A patch crowded with lysines and arginines, with hydrophobic side chains between them, poses a chemical problem: how should a binder divide its surface between pairing charges and covering hydrocarbon? Here the patch belongs to the addiction module toxin RelE, and the binder is an antibody Fv.

Target: MKYKIKFKKSVIRDLRKITKPEVEKLLKQITQNLPSETKRCPKLKDRFKGLRKYRIGNYRIIFVLLENTVLITRISHRKDIYKKL

Starting design: VH: DVQLQESGPSLVKPSQTLSLTCSVTGDSVTNGDWSWIRKFPGNRLEYMGYVNENGGTAYNPSLKSRISITRDTSKNQYYLDLNSVTTEDTATYYCANEYLDYWGQGTLVTVSA VL: DIVLTQSPATLSVTPGNSVSLSCRASQSVLFMLHWYQQKSHESPRLLIKYIFQRESGIPSRFRGRGRGTRFRLSINSVETEDFGMYFCQQSFEDPPTFGGGTKLEIK

Co-folded model of the target and the binder:
């Protein structure tokens, strides 16, 4: 089954912190690869039920699976791990 | 499947408040943002604003002193109030979800003396 | 506000021929550019999100392309049900804005 990709508004804010060429690379990998890898991506803790993460280089892509949709909720750099939720 | 339906008066007099209701089925108004959009004669579309999952709002600056969007989570409805209308507010009004992939059927509101 | 300029305003085509509709943004909207169809007496129908992602049930003859400020919607081998209004819309910057539309009509 092929998933559609959607982005929450929070992602727009996240992407503004990233250079345009790097955003284009991330979006290419998200759209090409993530739909086929959805259920293989690890889940976050139970209090974030339904959220999963997908790693691209130094970035984490946080998403939730809905019916036919991969809903991207956050894109964060790995070094921002020290900044809590 | 998400469905949205607008309801309210089709005729409003100048200087009055235009009030519309959007009834949502198949999703909760507490999930994400819920939008109002209008289409003027001549096919110009204008995004008016939204109410978010916590009841917070954001409005188009062109309308900010006149517009109010609210919700009633127990009825799964959200509302548009547009104050001090003029004939330039004559338009078809749509409600829509956050991603603008589900729209109501639209309701024509005419502002006329 | 980000202004989206669509051209042409009206496009007359014989069914079976192909067309291309233009949308230009006043500043970059990255990939946050979407296309809608609206037929008479209907609500807008989302065709394509994020430049090229066709919505469920949208025929493959509809294709989006573009980048940054310049975008196109192509319709290969136009069918009679394709006639109507087409709008582009950006969601990169608040408020979201729409183009002025292109009317696709039978020649």
């Amino acid at each position: 089954m092929k998933y559609k990709i959607k982005f929450k508004k929070s992602v727009i804010r996240d992407l503004r912190k990233i250079t345009k060429p790097e955003v284009e690379k991330l979006l290419k990998q998200i759209t090409q690869n993530l739909p086929s890898e959805t259920k293989r991506c690890p889940k976050l803790k139970d209090r974030f039920k339904g959220l999963r993460k997908y790693r691209i280089g130094n970035y984490r892509i946080i998403f939730v699976l809905l019916e036919n949709t991969v809903l991207i909720t956050r894109i964060s750099h790995r070094k921002d791990i020290y900044k809590k939720l | 499947d998400v469905q949205l339906q607008e309801s309210g008066p089709s005729l409003v007099k100048p200087s009055q408040t235009l009030s519309l209701t959007c009834s949502v089925t198949g999703d909760s108004v507490t999930n994400g943002d819920w939008s109002w959009i209008r289409k003027f004669p001549g096919n110009r579309l204008e995004y008016m604003g939204y109410v978010n999952e916590n009841g917070g709002t954001a409005y188009n600056p062109s309308l900010k002193s006149r517009i109010s969007i609210t919700r009633d989570t127990s009825k799964n409805q959200y509302y548009l109030d547009l104050n001090s209308v003029t004939t330039e507010d004559t338009a078809t009004y749509y409600c829509a979800n956050e991603y603008l992939d589900y729209w109501g059927q639209g309701t024509l509101v005419t502002v006329s003396a | 506000d980000i202004v989206l300029t669509q051209s042409p305003a009206t496009l007359s085509v014989t069914p079976g021929n192909s067309v291309s509709l233009s949308c230009r943004a006043s500043q970059s909207v990255l990939f946050m550019l979407h296309w809608y169809q609206q037929k008479s007496h209907e609500s807008p129908r989302l065709l394509i999100k994020y430049i090229f992602q066709r919505e469920s049930g949208i025929p493959s003859r509809f294709r989006g392309r573009g980048r940054g400020t310049r975008f196109r919607l192509s319709i290969n081998s136009v069918e009679t049900e394709d006639f109507g209004m087409y709008f582009c819309q950006q969601s990169f910057e608040d408020p979201p804005t729409f183009g002025g539309g292109t009317k696709l009509e039978i020649k």

All structures and effects below are computed predictions, judged at the interface, rather than measurements. Antibody residues carry VH or VL and are numbered sequentially along each chain; the others belong to RelE. Each design is built on, and compared with, the best design so far.

## Design 1

Q: What does VH D33Q do in CDR-H1?

A: Predicted binding is about the same. Neutral glutamine gives up the salt bridge to K9, and VH E98 loses its bridge to K8. VL D94 pairs with K9 instead, perhaps compensating. The starting design stays.

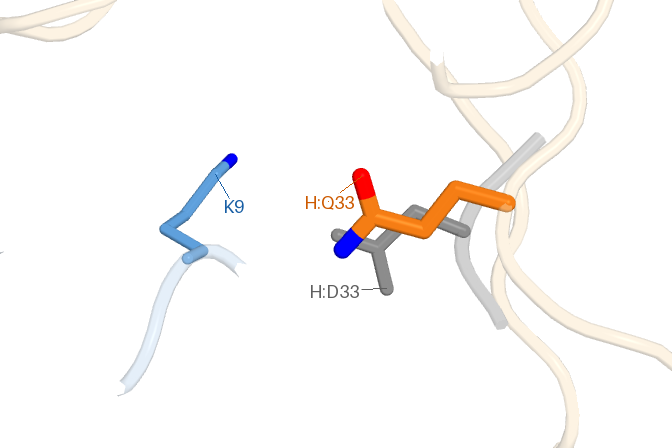
VH D33Q beside target K9, with the old side chain gray, the new one orange and target residues blue. Throughout, dashed lines are the polar contacts of just the one model drawn; only those that persist from model to model count as bonds in the text.

## Design 2

Q: What if CDR-L2 takes the shorter side chains of VL Q53N and VL E55D?

A: The predicted effect is neutral. VL N53 leaves K4 and the I5 backbone for T31, while VL D55 still pairs with K4. VH D101 also reaches K4, but VH E98 releases K8. Neither replacement is kept.

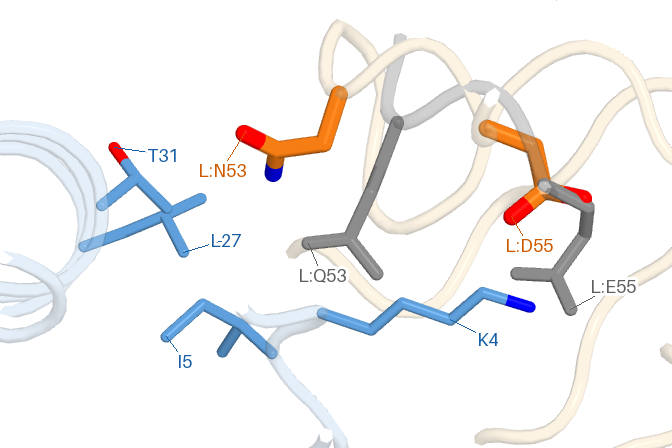
VL Q53N and E55D with target K4, I5, L27 and T31.

## Design 3

Q: How does VL E55D fare alongside VL S56Q?

A: Predicted binding hardly changes. This time the aspartate loses K4, and VL Q56 only grazes K4 and N68. The K4 salt bridge appears dispensable, and both replacements are dropped.

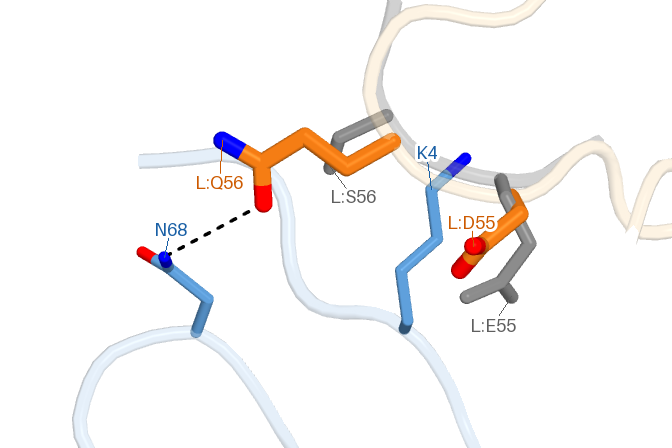
VL S56Q and E55D with target K4 and N68.

## Design 4

Q: What follows from VH Y99F in CDR-H3 with VL P96E in CDR-L3?

A: The pair is predicted to strengthen binding. VH F99 rests against K6 and L71 as tyrosine did. Where proline had no lasting contact, VL E96 forms a salt bridge with K9, and VH Y50 also settles against that lysine. The new charge pair is a plausible cause, though neither replacement is tested alone. This becomes the best design so far.

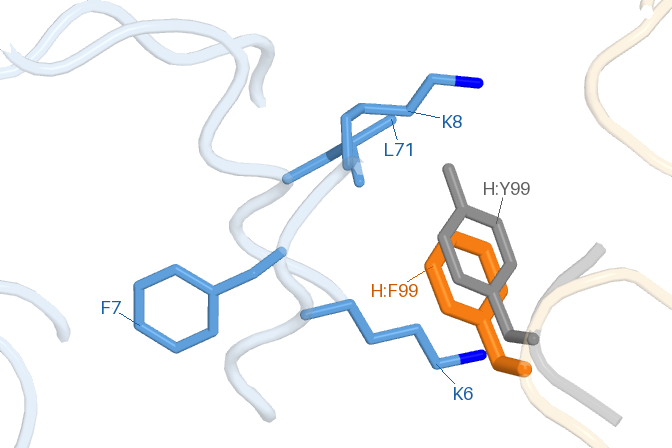
VH Y99F with target K6, F7, K8 and L71.

## Design 5

Q: What about VH G32A in CDR-H1 with VL Y50L in CDR-L2?

A: Predicted binding is much weaker. VL Y50 lies against K6 and F7 and hydrogen-bonds to the F7 backbone. Leucine touches I5 and F7 but cannot make that bond. VH A32 loses only a faint contact with K8, so the tyrosine is the likelier loss. Both are discarded.

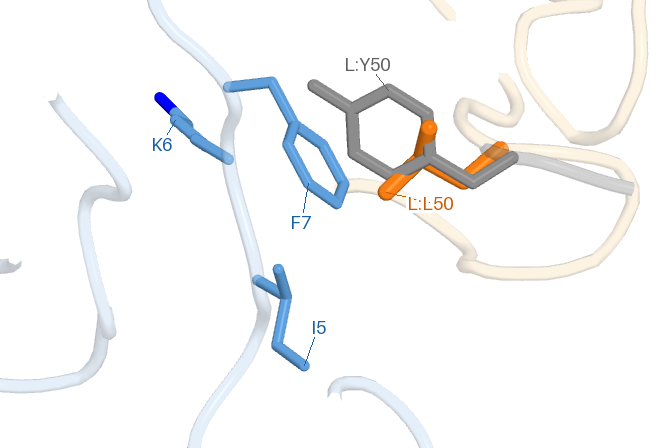
VL Y50L with target I5, K6 and F7.

## Design 6

Q: What does VH D33Q do now that VL E96 is present?

A: Again, predicted binding is essentially unchanged. The aspartate now only brushes K9; glutamine lies against it, and VL D94 gains a salt bridge to it. K9 seems not to need an acid at this position. VH D33 stays.

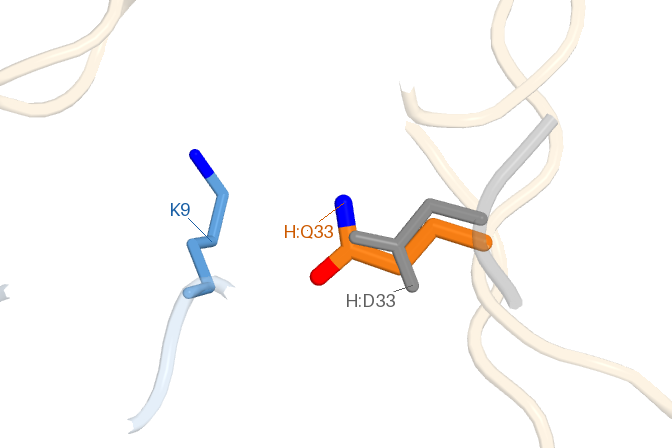
VH D33Q beside target K9.

## Design 7

Q: How does this basic surface respond to two more acids, VL Q53D and VL F92D?

A: The predicted effect is negative. VL D53 pairs with K4 and VL D92 with K20, but the glutamine's hydrogen bond to the I5 backbone and the ring's contact with I12 disappear. Exposed salt bridges, competing with water, may not repay those losses. Neither is kept.

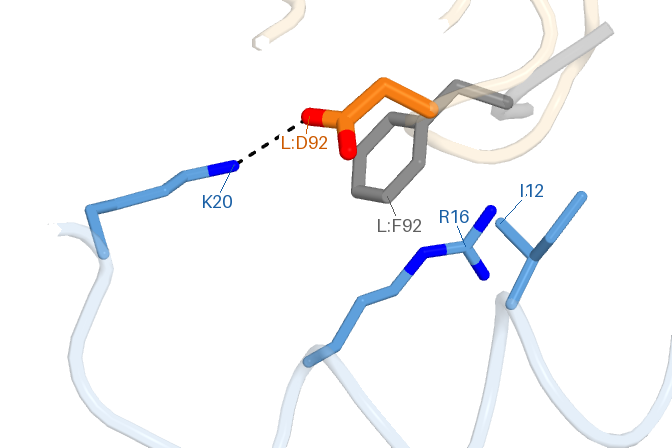
VL F92D with target I12, R16 and K20.

## Design 8

Q: What does a hydroxyl add in VL F92Y?

A: Predicted binding stays about level. Tyrosine keeps I12, leans on R16 and makes a backbone hydrogen bond to it, while VL L30 loses V23. The changes may cancel, and phenylalanine stays.

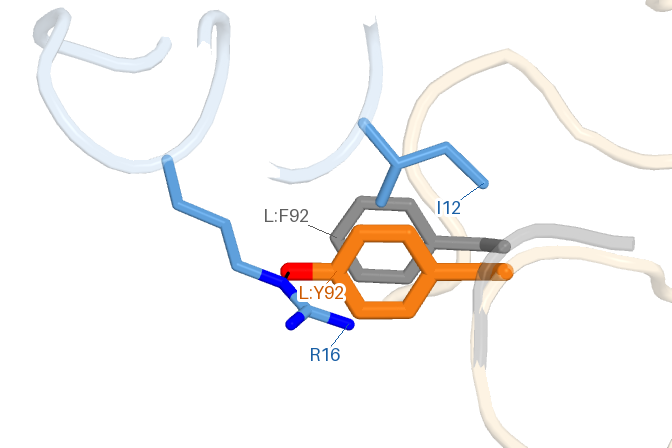
VL F92Y with target I12 and R16.

## Design 9

Q: And the larger ring of VL F92W?

A: It is predicted to strengthen binding. Tryptophan reaches beyond I12 to L15, R16 and V23, with a backbone hydrogen bond to R16. Nearby, VL S28 gains a backbone hydrogen bond to K20. The broad indole probably buries more of these helical residues than a single ring can. This is now the best design so far.

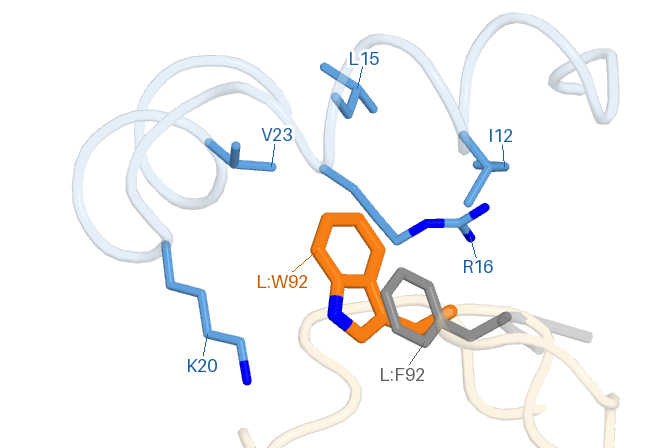
VL F92W with target I12, L15, R16, K20 and V23.

## Design 10

Q: What happens with a ring next door, VL S91Y?

A: Predicted binding is weaker. Tyrosine presses on I12, which serine only skims, but VH D33 loses K9 and VL S28 loses K20. The bulk may nudge neighbouring loops out of place. Serine stays.

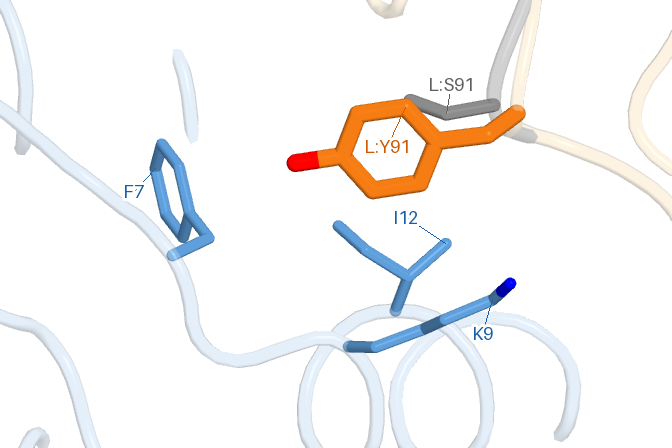
VL S91Y with target F7, K9 and I12.

## Design 11

Q: What does the polar replacement VL W92Q do?

A: It is predicted to weaken binding greatly. The backbone hydrogen bond to R16 survives, but the packing against I12, L15, R16 and V23 vanishes, as do neighbouring contacts with K20 and V23. This suggests that tryptophan's value lies in its nonpolar surface, and it stays.

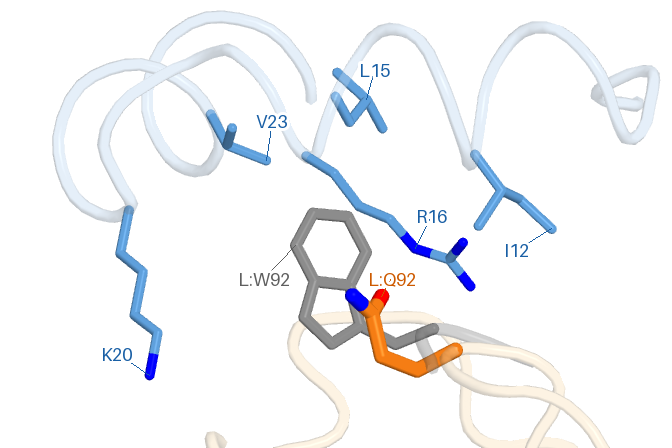
VL W92Q with target I12, L15, R16, K20 and V23.

## Design 12

Q: What comes of combining VL Y50W with VL W92E?

A: The predicted effect is strongly negative. The antibody cannot be placed reliably on RelE, so there are no new contacts to interpret. Losing VL W92 is costly in design 11, which leaves the effect of VL W50 unknown. Both are rejected.

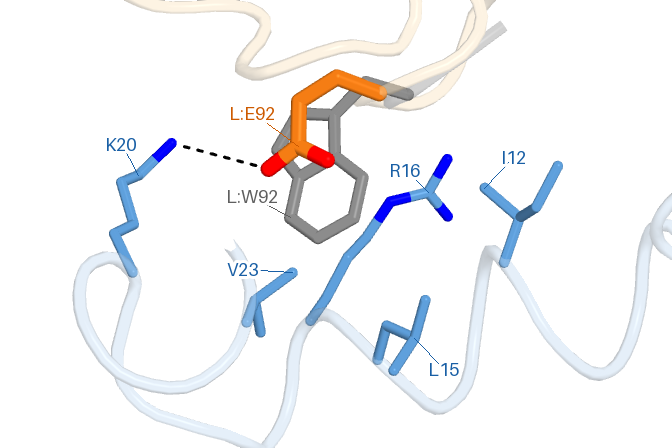
VL W92E with target I12, L15, R16, K20 and V23.

## Design 13

Q: How do the smaller residues of VL Y50N and VL S91G fare?

A: They are predicted to weaken binding. Asparagine hydrogen-bonds to the I5 backbone, giving up the tyrosine's hold on K6 and F7. Glycine, like serine, scarcely meets I12. The missing tyrosine is the likelier cause, though glycine could also loosen its loop. Neither is kept.

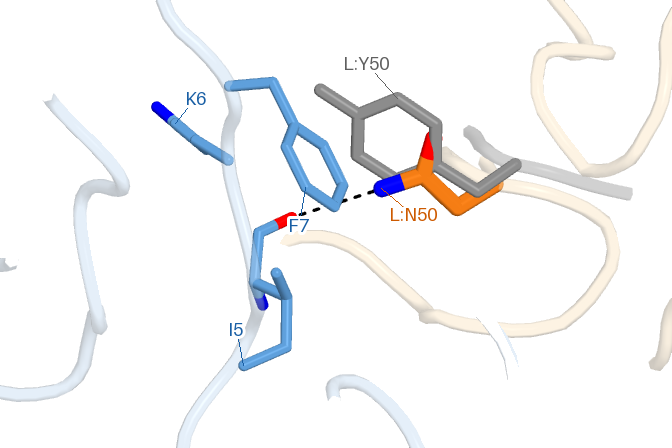
VL Y50N with target I5, K6 and F7.

## Design 14

Q: What does VH A58L do in CDR-H2?

A: The predicted effect is negligible. Neither alanine nor leucine makes lasting contact with RelE, so the replacement is set aside.

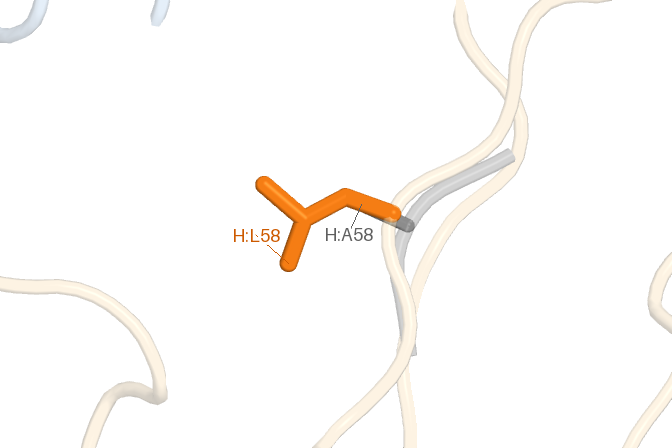
VH A58L, with no target residue close enough to draw.

## Design 15

Q: And VH A58L together with VL F31L in CDR-L1?

A: Predicted binding is stronger. VL F31 touches L27 and K28, whereas leucine keeps only L27; VH L58 remains out of contact. Since VH A58L alone is neutral, VL F31L probably accounts for the gain, though the contacts do not explain it. Both enter the best design so far.

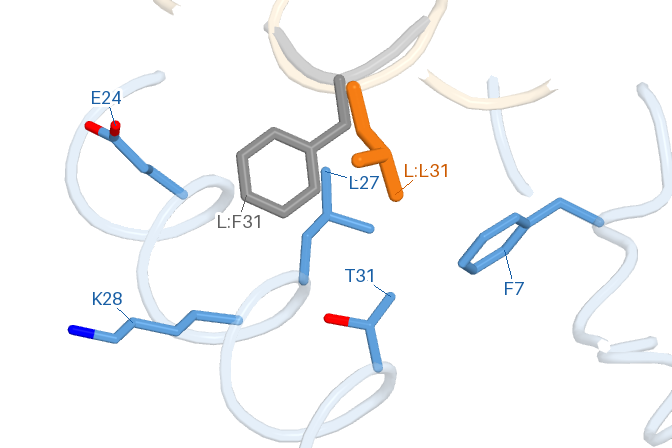
VL F31L with target F7, E24, L27, K28 and T31.

## Design 16

Q: What does shortening an acid, VH E98D, do in CDR-H3?

A: Predicted binding holds about steady. Aspartate loses the K8 salt bridge but keeps the packing and backbone hydrogen bonds with K9. VH D33 gains a bridge to R13, possibly offsetting the loss. Glutamate stays.

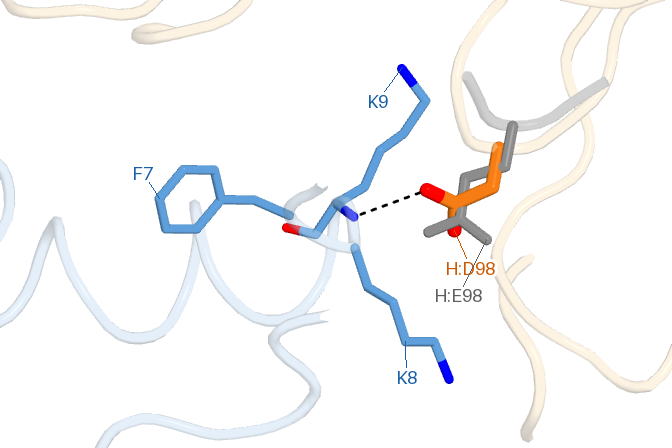
VH E98D with target F7, K8 and K9.

## Design 17

Q: What about VL W92F with VL E96D?

A: The predicted effect is negative. Phenylalanine keeps R16 but lets go of I12, L15, K20 and V23. VL D96 still pairs with K9, although VH D33 and VH E98 no longer lie against it. The smaller ring is a likely cause, in line with design 9, but the shorter acid may contribute. Both are dropped.

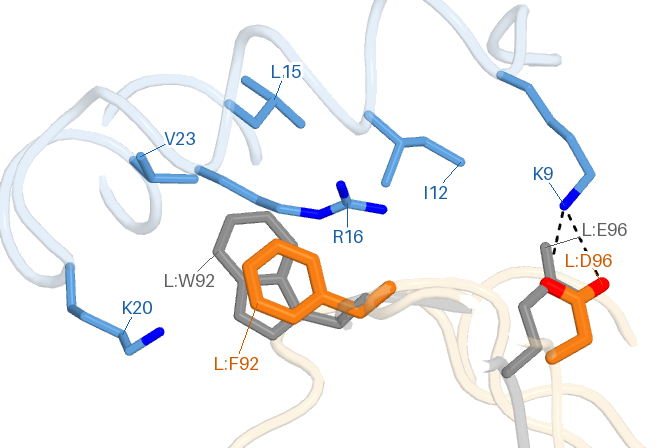
VL W92F and E96D with target K9, I12, L15, R16, K20 and V23.

## What this target wants

Design 15 is the best overall, with a confidently modelled interface and much stronger predicted binding than the start. It carries VH A58L and Y99F, and VL F31L, F92W and P96E.

Final design: VH: DVQLQESGPSLVKPSQTLSLTCSVTGDSVTNGDWSWIRKFPGNRLEYMGYVNENGGTLYNPSLKSRISITRDTSKNQYYLDLNSVTTEDTATYYCANEFLDYWGQGTLVTVSA VL: DIVLTQSPATLSVTPGNSVSLSCRASQSVLLMLHWYQQKSHESPRLLIKYIFQRESGIPSRFRGRGRGTRFRLSINSVETEDFGMYFCQQSWEDPETFGGGTKLEIK

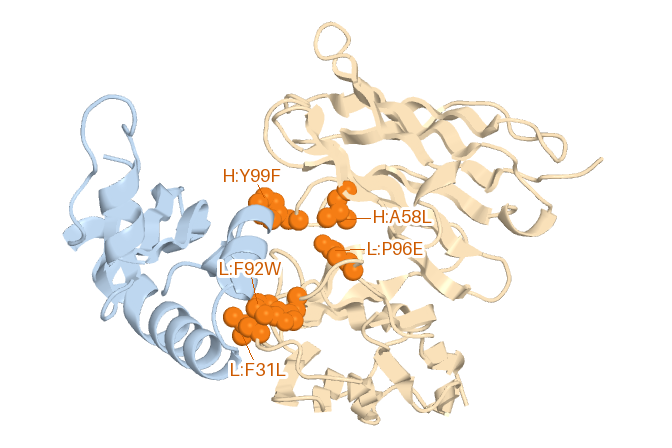
The final complex, with the target pale blue, the binder pale orange and side chains that differ from the start as orange spheres.

The predictions most clearly favor tryptophan at VL 92, spread across I12, L15, R16, K20 and V23. They also favor leucine at VL 31 against L27 and a small residue at VL 91. Along the target's strand, they support keeping VL Y50 and VL Q53, which combine packing with hydrogen bonds to the F7 and I5 backbones, although these are only ever replaced in pairs with other positions.

Around K9, the favored design has glutamate at VL 96, introduced together with the VH F99 that covers K6 and L71. The salt bridges from VH D33, VL E55 and VH E98 can be lost with little predicted change.

The predictions disfavor polar or acidic residues at VL 92, a bulky ring at VL 91, and designs that give up VL Y50. Basic as this surface is, they favor adding an acid where it displaces no packing over trading a ring for a charge.